A binder that settles on a protein surface has to displace water and offer something better in return: nonpolar side chains need a close fit, and buried polar groups need new partners. That was the problem posed by the diguanylate cyclase (GGDEF) domain-containing protein of Arboricoccus pini, whose sequence here, possibly a single domain, mixes many leucines, valines and alanines with charged residues.

The target sequence was: MHFFAFYDVLTGLPNRRLFLEKLLQSLEHARVINGMVAVLLLDLDRFRLINESLGFATGDQVLSAVAGRLVAQLGEQETTARLSSDEFIILVPNVGSVEAAGKMARHLLETIRSGLVLADHELSL

The starting binder, a nanobody of 113 residues, was: QVQLVESGGGLVQPGRSLRLSCAASGYSISNLYVAWYRQAPGKQRELVASINGIGYTYYADSVKGRFTISRDNGKNTVYLQMNSLKPEDTAVYYCNVYFSGYWGQGTQVTVSS

Predicted structure:
């Protein structure tokens, strides 16, 4: 397995390619069980400002912290990947309803937006 | 073929320490997101600590300040140093490369007076 073909070097999370492969598997399974799949996209609204005012090293620490918080909130069935500098995507392979997907998205946003303490700074996202 | 082998668990008294090891074979884990999870009987598996490709660490609130995750690239091994152990830390501990699908049999940690 070639790590760099499937994983983001900074965070160690799946990249776009690996995420898409898992998504296809999840959609096929959902067809079989007549289930529902949710895909959540998260953008870090202030990430460019963090890079510009605090430097790229701090920006990398923010991305690493977000990755850790997402993985901590997600179960074994859910998957997260980093798509680009400030974009994360989450696969929820068997969601019970649209309402449940919305509740999860709100919860994840609250977890991410909690203050971050990085390099002696507390940041809000 | 890829293997992750956890070791270092045991029975200890509250307040004592253990160091868990996660040794990888079959490929390098030096740039990977490696995490320790634990599962107590009747509970869901939960993330305890993780270390990403650049060495950034994350800790669950319940262990922050007591546990330390580290990586030794020369030994292809990730460690979990567990200090000030409490009875609520009793669980089977697993290491995992995120999204790899491989879970070992784990190592039992029991904290009991």
């Amino acid at each position: 397995m070639h790590f760099f073909a499937f994983y983001d070097v900074l965070t160690g999370l799946p990249n776009r390619r690996l995420f898409l492969e898992k998504l296809l598997q999840s959609l096929e399974h959902a067809r079989v069980i007549n289930g529902m799949v949710a895909v959540l996209l998260l953008d870090l609204d202030r990430f460019r400002l963090i890079n510009e005012s605090l430097g790229f090293a701090t920006g990398d620490q923010v991305l690493s912290a977000v990755a850790g918080r997402l993985v901590a909130q997600l179960g074994e069935q859910e998957t997260t990947a980093r798509l680009s500098s400030d974009e994360f995507i989450i696969l929820v392979p068997n969601v019970g309803s649209v309402e449940a997907a919305g509740k999860m998205a709100r919860h994840l946003l609250e977890t991410i937006r909690s203050g971050l303490v990085l390099a002696d700074h507390e940041l809000s996202l | 073929q890829v293997q992750l082998v956890e070791s270092g668990g045991g029975l200890v008294q509250p307040g004592r320490s253990l160091r868990l090891s996660c040794a990888a074979s079959g490929y390098s884990i030096s740039n990977l997101y490696v995490a320790w999870y634990r599962q107590a009987p009747g509970k869901q598996r939960e993330l305890v600590a993780s270390i990403n490709g650049i060495g950034y660490t994350y800790y669950a609130d319940s262990v922050k300040g007591r546990f330390t995750i580290s990586r030794d690239n020369g030994k292809n091994t990730v460690y979990l140093q567990m200090n000030s152990l409490k009875p609520e830390d009793t669980a089977v501990y697993y290491c995992n490369v995120y999204f790899s699908g491989y879970w070992g049999q784990g190592t039992q940690v029991t904290v009991s007076s």

All the structures and binding effects that follow came from computer prediction, and none from an experiment. Residues are numbered sequentially along each chain, without an antibody numbering scheme, and mutations always refer to the binder. Each variant was compared with the parent, meaning the best design up to that point. The first parent could not be placed on the target with confidence.

## Variant 1: I54L and Y58T

I54L and Y58T, both in CDR2, were together predicted to impair binding. The first rearranged the branching of a nonpolar side chain, and the second traded an aromatic ring for a small polar group. Neither parent nor variant had a reliable position on the target, so no contact could explain the result. The parent stayed.

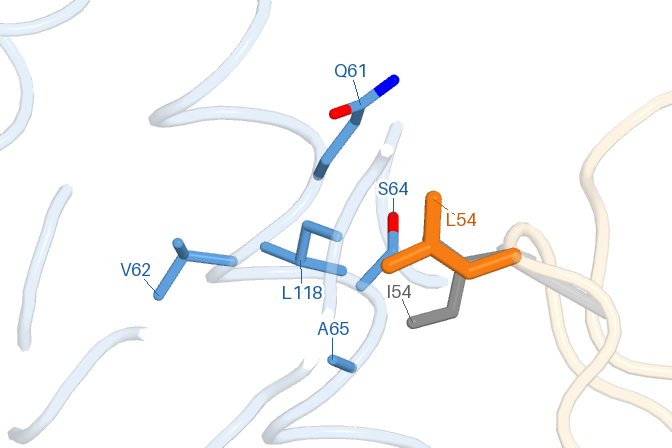
I54L with the old binder laid onto the new pose, showing the old side chain in gray, the new in orange, and target residues Q61, V62, S64, A65 and L118 in blue. Each close-up shows one of several predicted models, with close polar atoms joined by dashes; a bond that most other predictions lack is treated as absent in the text.

## Variant 2: Y33F and Y98G

Pairing Y33F in CDR1 with Y98G in CDR3 gave a predicted loss. One tyrosine gave up only its hydroxyl, the other its entire side chain. The placement remained uncertain, and the two effects could not be separated. Neither mutation was carried forward.

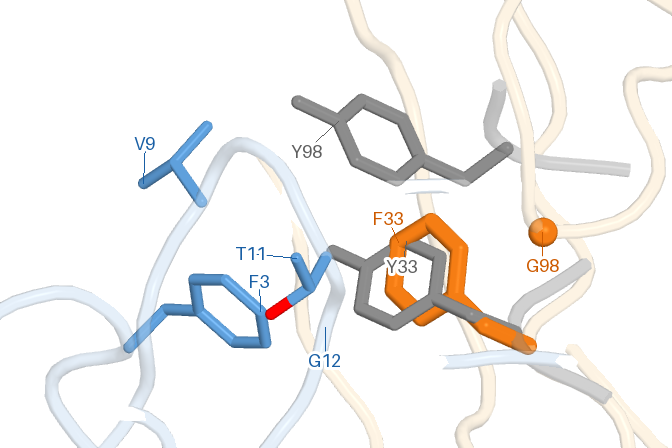
Y33F and Y98G with target F3, V9, T11 and G12, the old binder laid onto the new pose.

## Variant 3: S100N

S100N was expected to reduce affinity. This CDR3 position stayed polar, but a short hydroxyl became a longer amide. There were no trustworthy contacts to say why that mattered, and the serine was retained.

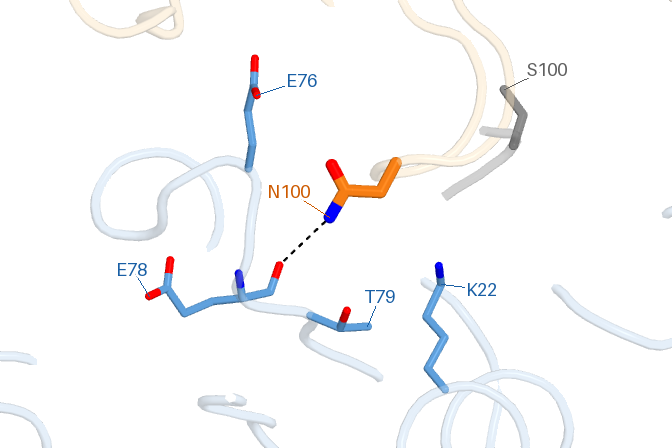
S100N with target K22, E76, E78 and T79, the old binder laid onto the new pose.

## Variant 4: S28T and Y98G

S28T in CDR1, combined with Y98G, was predicted to impair binding. Threonine added a methyl group, while glycine removed a ring and gave the CDR3 backbone more freedom. The complex was too uncertain to reveal a cause, and both were dropped.

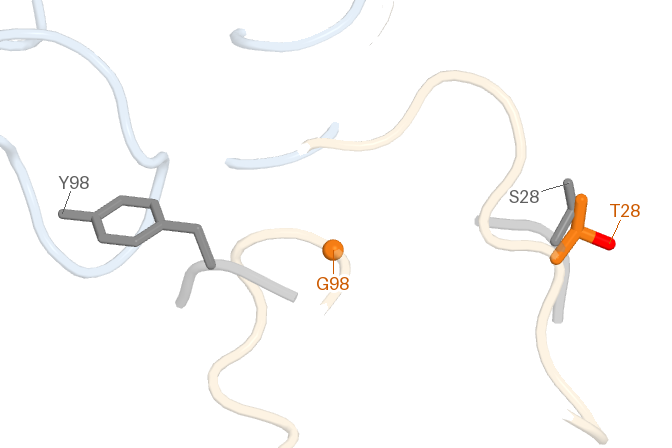
S28T and Y98G, the old binder laid onto the new pose, with no target residue close enough to draw.

## Variant 5: Y98G and F99S

For Y98G with F99S, the result was a predicted loss. Two neighboring aromatic rings left CDR3 at once. That may have cost nonpolar surface or loosened the loop, but no dependable interface emerged to test either idea. The parent was unchanged.

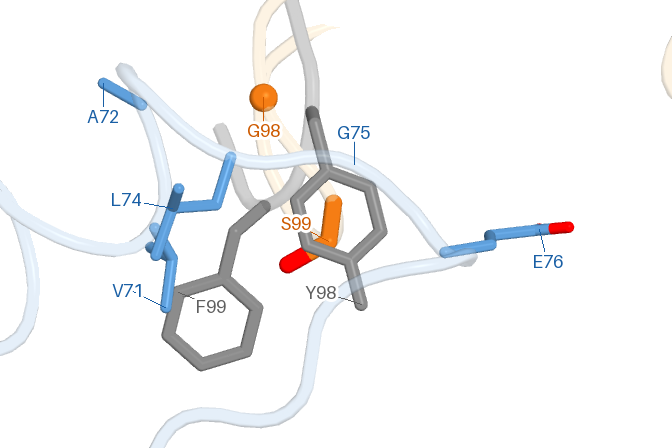
Y98G and F99S with target V71, A72, L74, G75 and E76, the old binder laid onto the new pose.

## Variant 6: N52H and Y98G

N52H in CDR2, together with Y98G, was expected to reduce affinity. Histidine can make hydrogen bonds as asparagine does, though from a bulkier ring. With the binding geometry unresolved and two positions altered, its own effect was unknown. The pair was set aside.

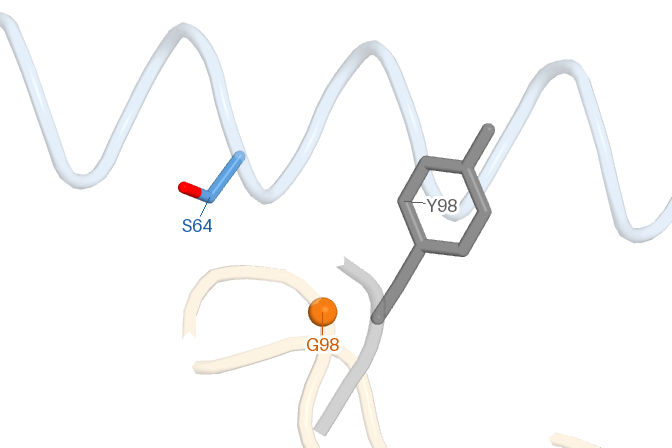
Y98G with target S64, the old binder laid onto the new pose.

## Variant 7: Y33W

On its own, Y33W was predicted to impair binding. Tryptophan put a larger ring system into CDR1, and extra aromatic surface helps only where there is room for it. Crowding was one possible reason, though the model was too uncertain to show it. The tyrosine stayed.

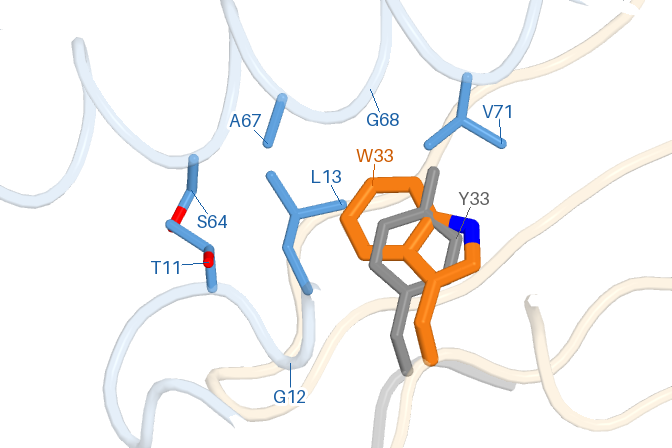
Y33W with target T11, G12, L13, S64, A67, G68 and V71.

## Variant 8: F99V

F99V brought a predicted loss. The CDR3 side chain remained hydrophobic but became shorter and branched next to the backbone. The nanobody still had no well-defined position, so contacts offered no explanation, and the parent kept its phenylalanine.

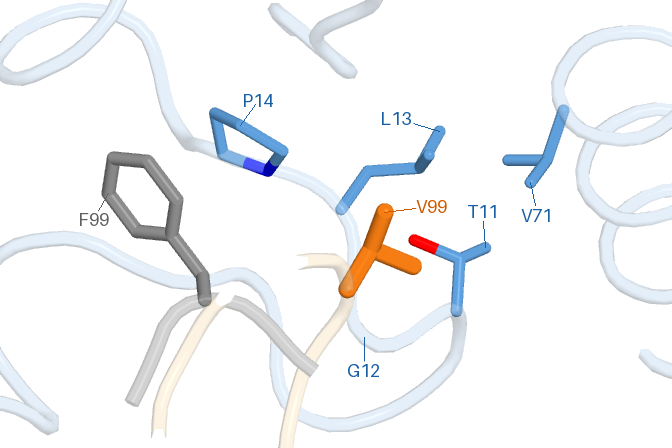
F99V with target T11, G12, L13, P14 and V71, the old binder laid onto the new pose.

## Variant 9: Y98G

Y98G alone was expected to reduce affinity, and it was rejected. This isolated a mutation that had so far appeared only in pairs, and suggested that it could have contributed to those losses. Whether the missing ring or the added flexibility was responsible could not be read from so doubtful a structure.

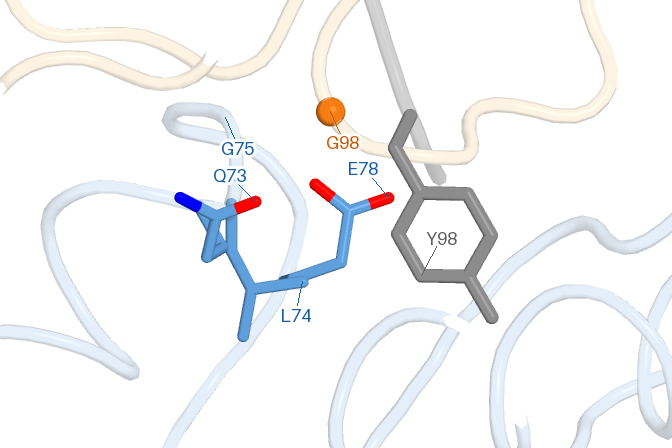
Y98G with target Q73, L74, G75 and E78, the old binder laid onto the new pose.

## Variant 10: N52D and Y98G

The combination of N52D and Y98G was predicted to impair binding. Aspartate kept the size of asparagine while bringing a negative charge into CDR2. Since Y98G was unfavorable by itself and no credible contacts appeared, little could be concluded about the charge. Neither was kept.

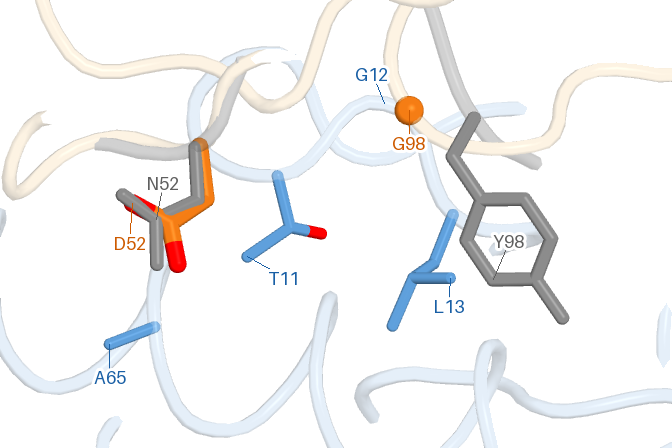
N52D and Y98G with target T11, G12, L13 and A65, the old binder laid onto the new pose.

## Variant 11: N31G

N31G left predicted binding essentially unchanged. Removing this amide from CDR1 made no clear difference to a binder whose placement was uncertain with or without it. The parent stayed as it was.

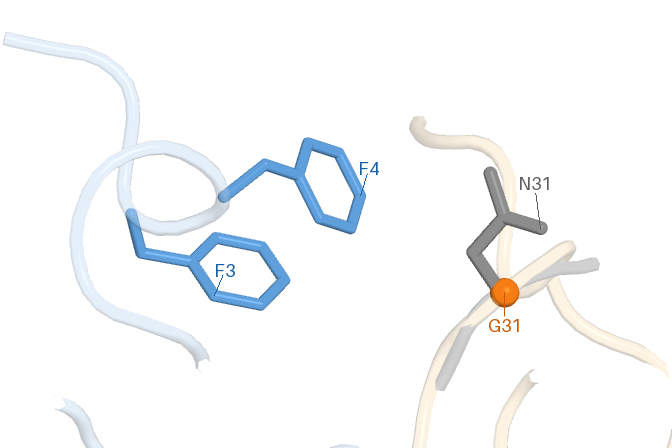
N31G with target F3 and F4.

## Variant 12: L32N and Y33K

A predicted loss followed L32N and Y33K. These adjacent CDR1 mutations replaced a leucine and an aromatic ring with an amide and a positive charge, both costly to take out of water. That was only a possible explanation, since no interface was reliably defined. Both were discarded.

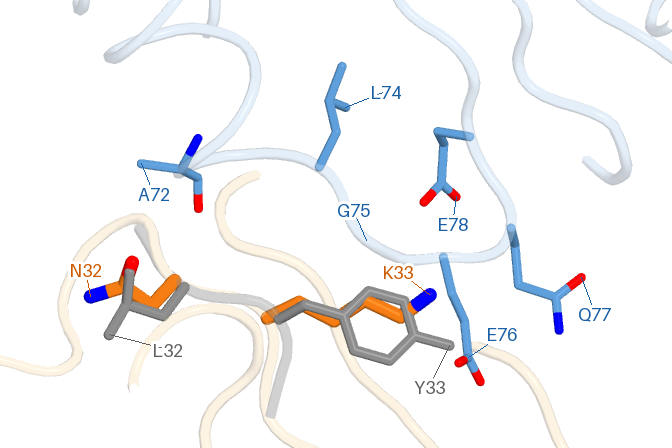
L32N and Y33K with target A72, L74, G75, E76, Q77 and E78, the old binder laid onto the new pose.

## Variant 13: L32Y and Y58S

L32Y with Y58S was expected to reduce affinity. CDR1 gained an aromatic ring as CDR2 lost one. The modelled complex again gave no firm basis for blaming either, and the starting sequence remained the parent.

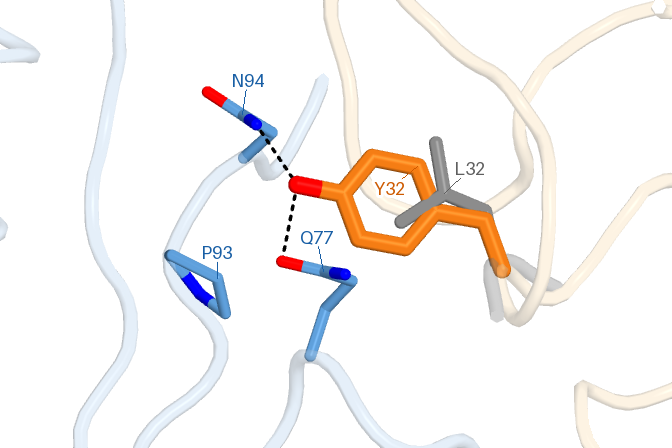
L32Y with target Q77, P93 and N94, the old binder laid onto the new pose.

## Variant 14: G53P and F99V

G53P in CDR2 and F99V in CDR3 were together predicted to improve binding by a large margin. Where the parent had no reliable contacts, this variant took up a well-defined position. Binder P53 lay against the target loop formed by V9, L10, T11 and G12. Binder V99 made a backbone hydrogen bond to target Y7 and nestled against target P14, K22 and T79.

Proline restricts the backbone that glycine leaves free, so it may have held CDR2 in a suitable shape while offering a compact nonpolar ring to the target loop. F99V alone had been a predicted loss, which showed that the proline mattered in this pair. G53P was never tried alone, however, so the valine may have been a necessary partner or merely tolerated. Both were carried forward in the new parent.

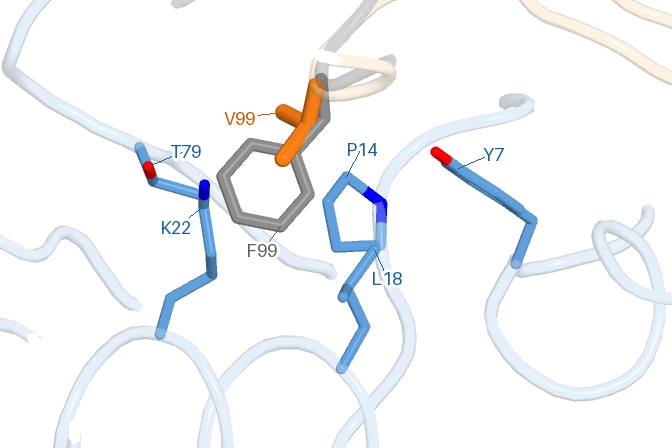
F99V with target Y7, P14, L18, K22 and T79.

## Variant 15: P53F and Y58Q

P53F and Y58Q produced a large predicted loss. In the parent, binder P53 had covered target V9 through G12, and binder Y58 had rested on the target helix at G68, R69 and A72. The variant could no longer be placed confidently.

Phenylalanine removed the backbone restraint and added bulk, while glutamine removed a flat ring well suited to lying over small residues such as glycine and alanine. Either could have been enough to unsettle the interface. The parent was retained.

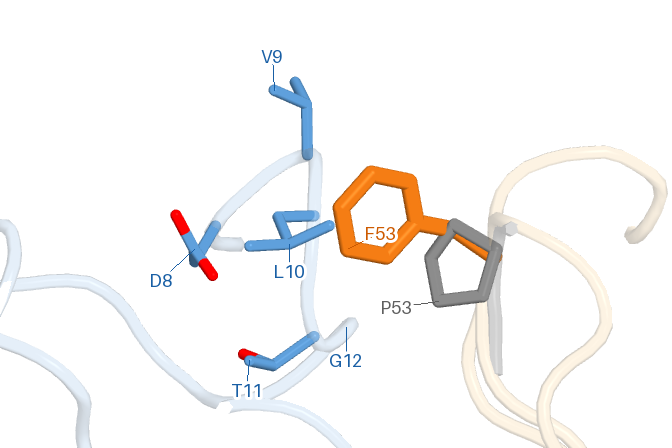
P53F with target D8, V9, L10, T11 and G12, the variant laid onto the earlier design's pose.

## Variant 16: Y27R and I54R

Y27R in CDR1 and I54R in CDR2 were expected to reduce affinity sharply. Binder Y27 had been in contact with target F3, and binder I54 with target L10 and D60. With the two arginines, the defined binding mode disappeared.

An arginine near target D60 might have looked like a chance for a salt bridge, but both mutations also put charge where the binder had met a hydrophobic side chain. Losing that nonpolar contact was a plausible cause, although the two positions could not be judged separately. Neither mutation survived.

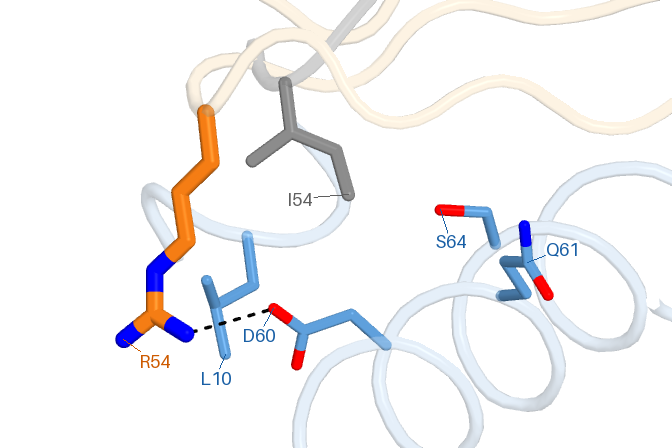
I54R with target L10, D60, Q61 and S64.

## Variant 17: N52D

The single mutation N52D was predicted to impair binding severely. Binder N52 had formed a hydrogen bond with target S64, and with aspartate there the complex was no longer reliably defined.

The two side chains are nearly the same shape, so the cause was probably chemical. Aspartate lacks the amide's hydrogen bond donor, and its charge is expensive to bury, perhaps more so with target D60 in the neighborhood. The asparagine stayed.

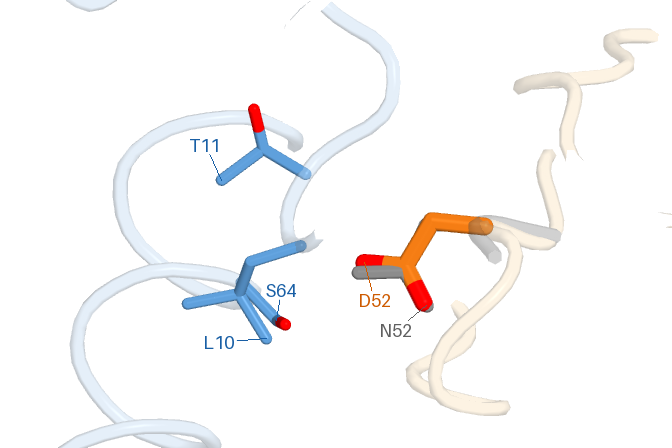
N52D with target L10, T11 and S64, the variant laid onto the earlier design's pose.

## Variant 18: Y33F

Y33F gave a predicted gain. Binder Y33 had touched target G12 and V71, and F33 kept both contacts and added target G68. Elsewhere, binder framework residue R45 came into contact with target E76.

Two glycines and a valine offer a hydroxyl no side-chain partner, so removing it may have let the ring sit more snugly. That reading was consistent with the earlier predicted loss for the larger tryptophan, though that came on a different parent. Y33F had also appeared in an unfavorable variant, but there it was paired with Y98G and the binder had no settled position. This time it was kept.

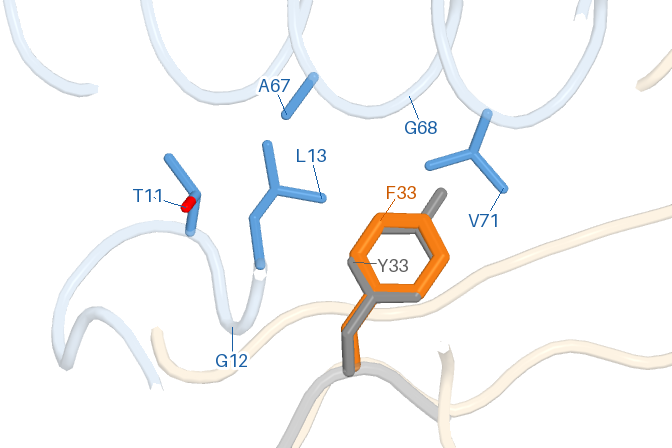
Y33F with target T11, G12, L13, A67, G68 and V71.

## The resulting design

Variant 18 was the best design overall. It differed from the start by Y33F, G53P and F99V, was predicted to bind far better, and had a confidently modelled interface.

Its sequence was: QVQLVESGGGLVQPGRSLRLSCAASGYSISNLFVAWYRQAPGKQRELVASINPIGYTYYADSVKGRFTISRDNGKNTVYLQMNSLKPEDTAVYYCNVYVSGYWGQGTQVTVSS

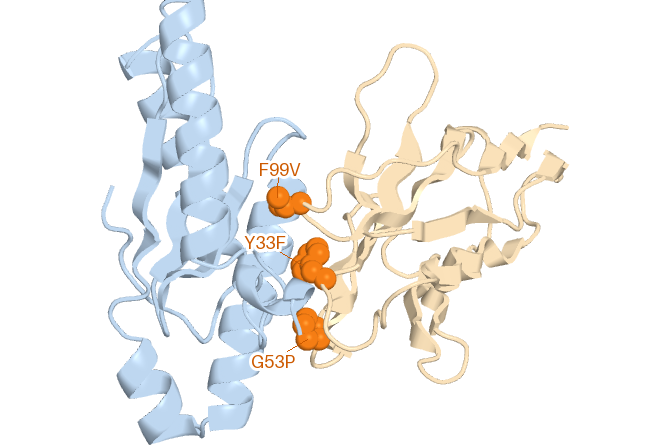
The whole final complex, with the target in pale blue, the binder in pale orange, and the side chains that differ from the start as orange spheres.

## What this target wanted

The predictions favored a largely nonpolar surface spanning the target's loop from Y7 to P14 and its helix from D60 to A72. On the binder, that meant a compact, rigid proline at 53 against the loop, a phenylalanine at 33 reaching both loop and helix, and a neutral amide at 52 to hydrogen bond with target S64.

Around these, binder I54 met target L10 and D60, while the rings of binder Y56 and Y58 and the framework's L47 lined the helix. In CDR3, Y98 touched target L13, P14, V71 and T80 and hydrogen bonded to the T80 backbone. The small hydrophobic V99 sat among target P14, L18, K22 and T79 and kept its backbone hydrogen bond to target Y7. Binder V2 and N31 met target F3 and F4, respectively, and binder R45 formed a salt bridge with target E76.

The predictions argued most clearly against a negative charge at binder position 52 and, on the starting sequence, against glycine at 98 or tryptophan at 33. From paired mutations only, they also discouraged arginines at 27 and 54, and giving up the proline at 53 along with the ring at 58. What they favored was a restrained CDR2, closely fitting nonpolar side chains, and polar groups where the target offered a partner.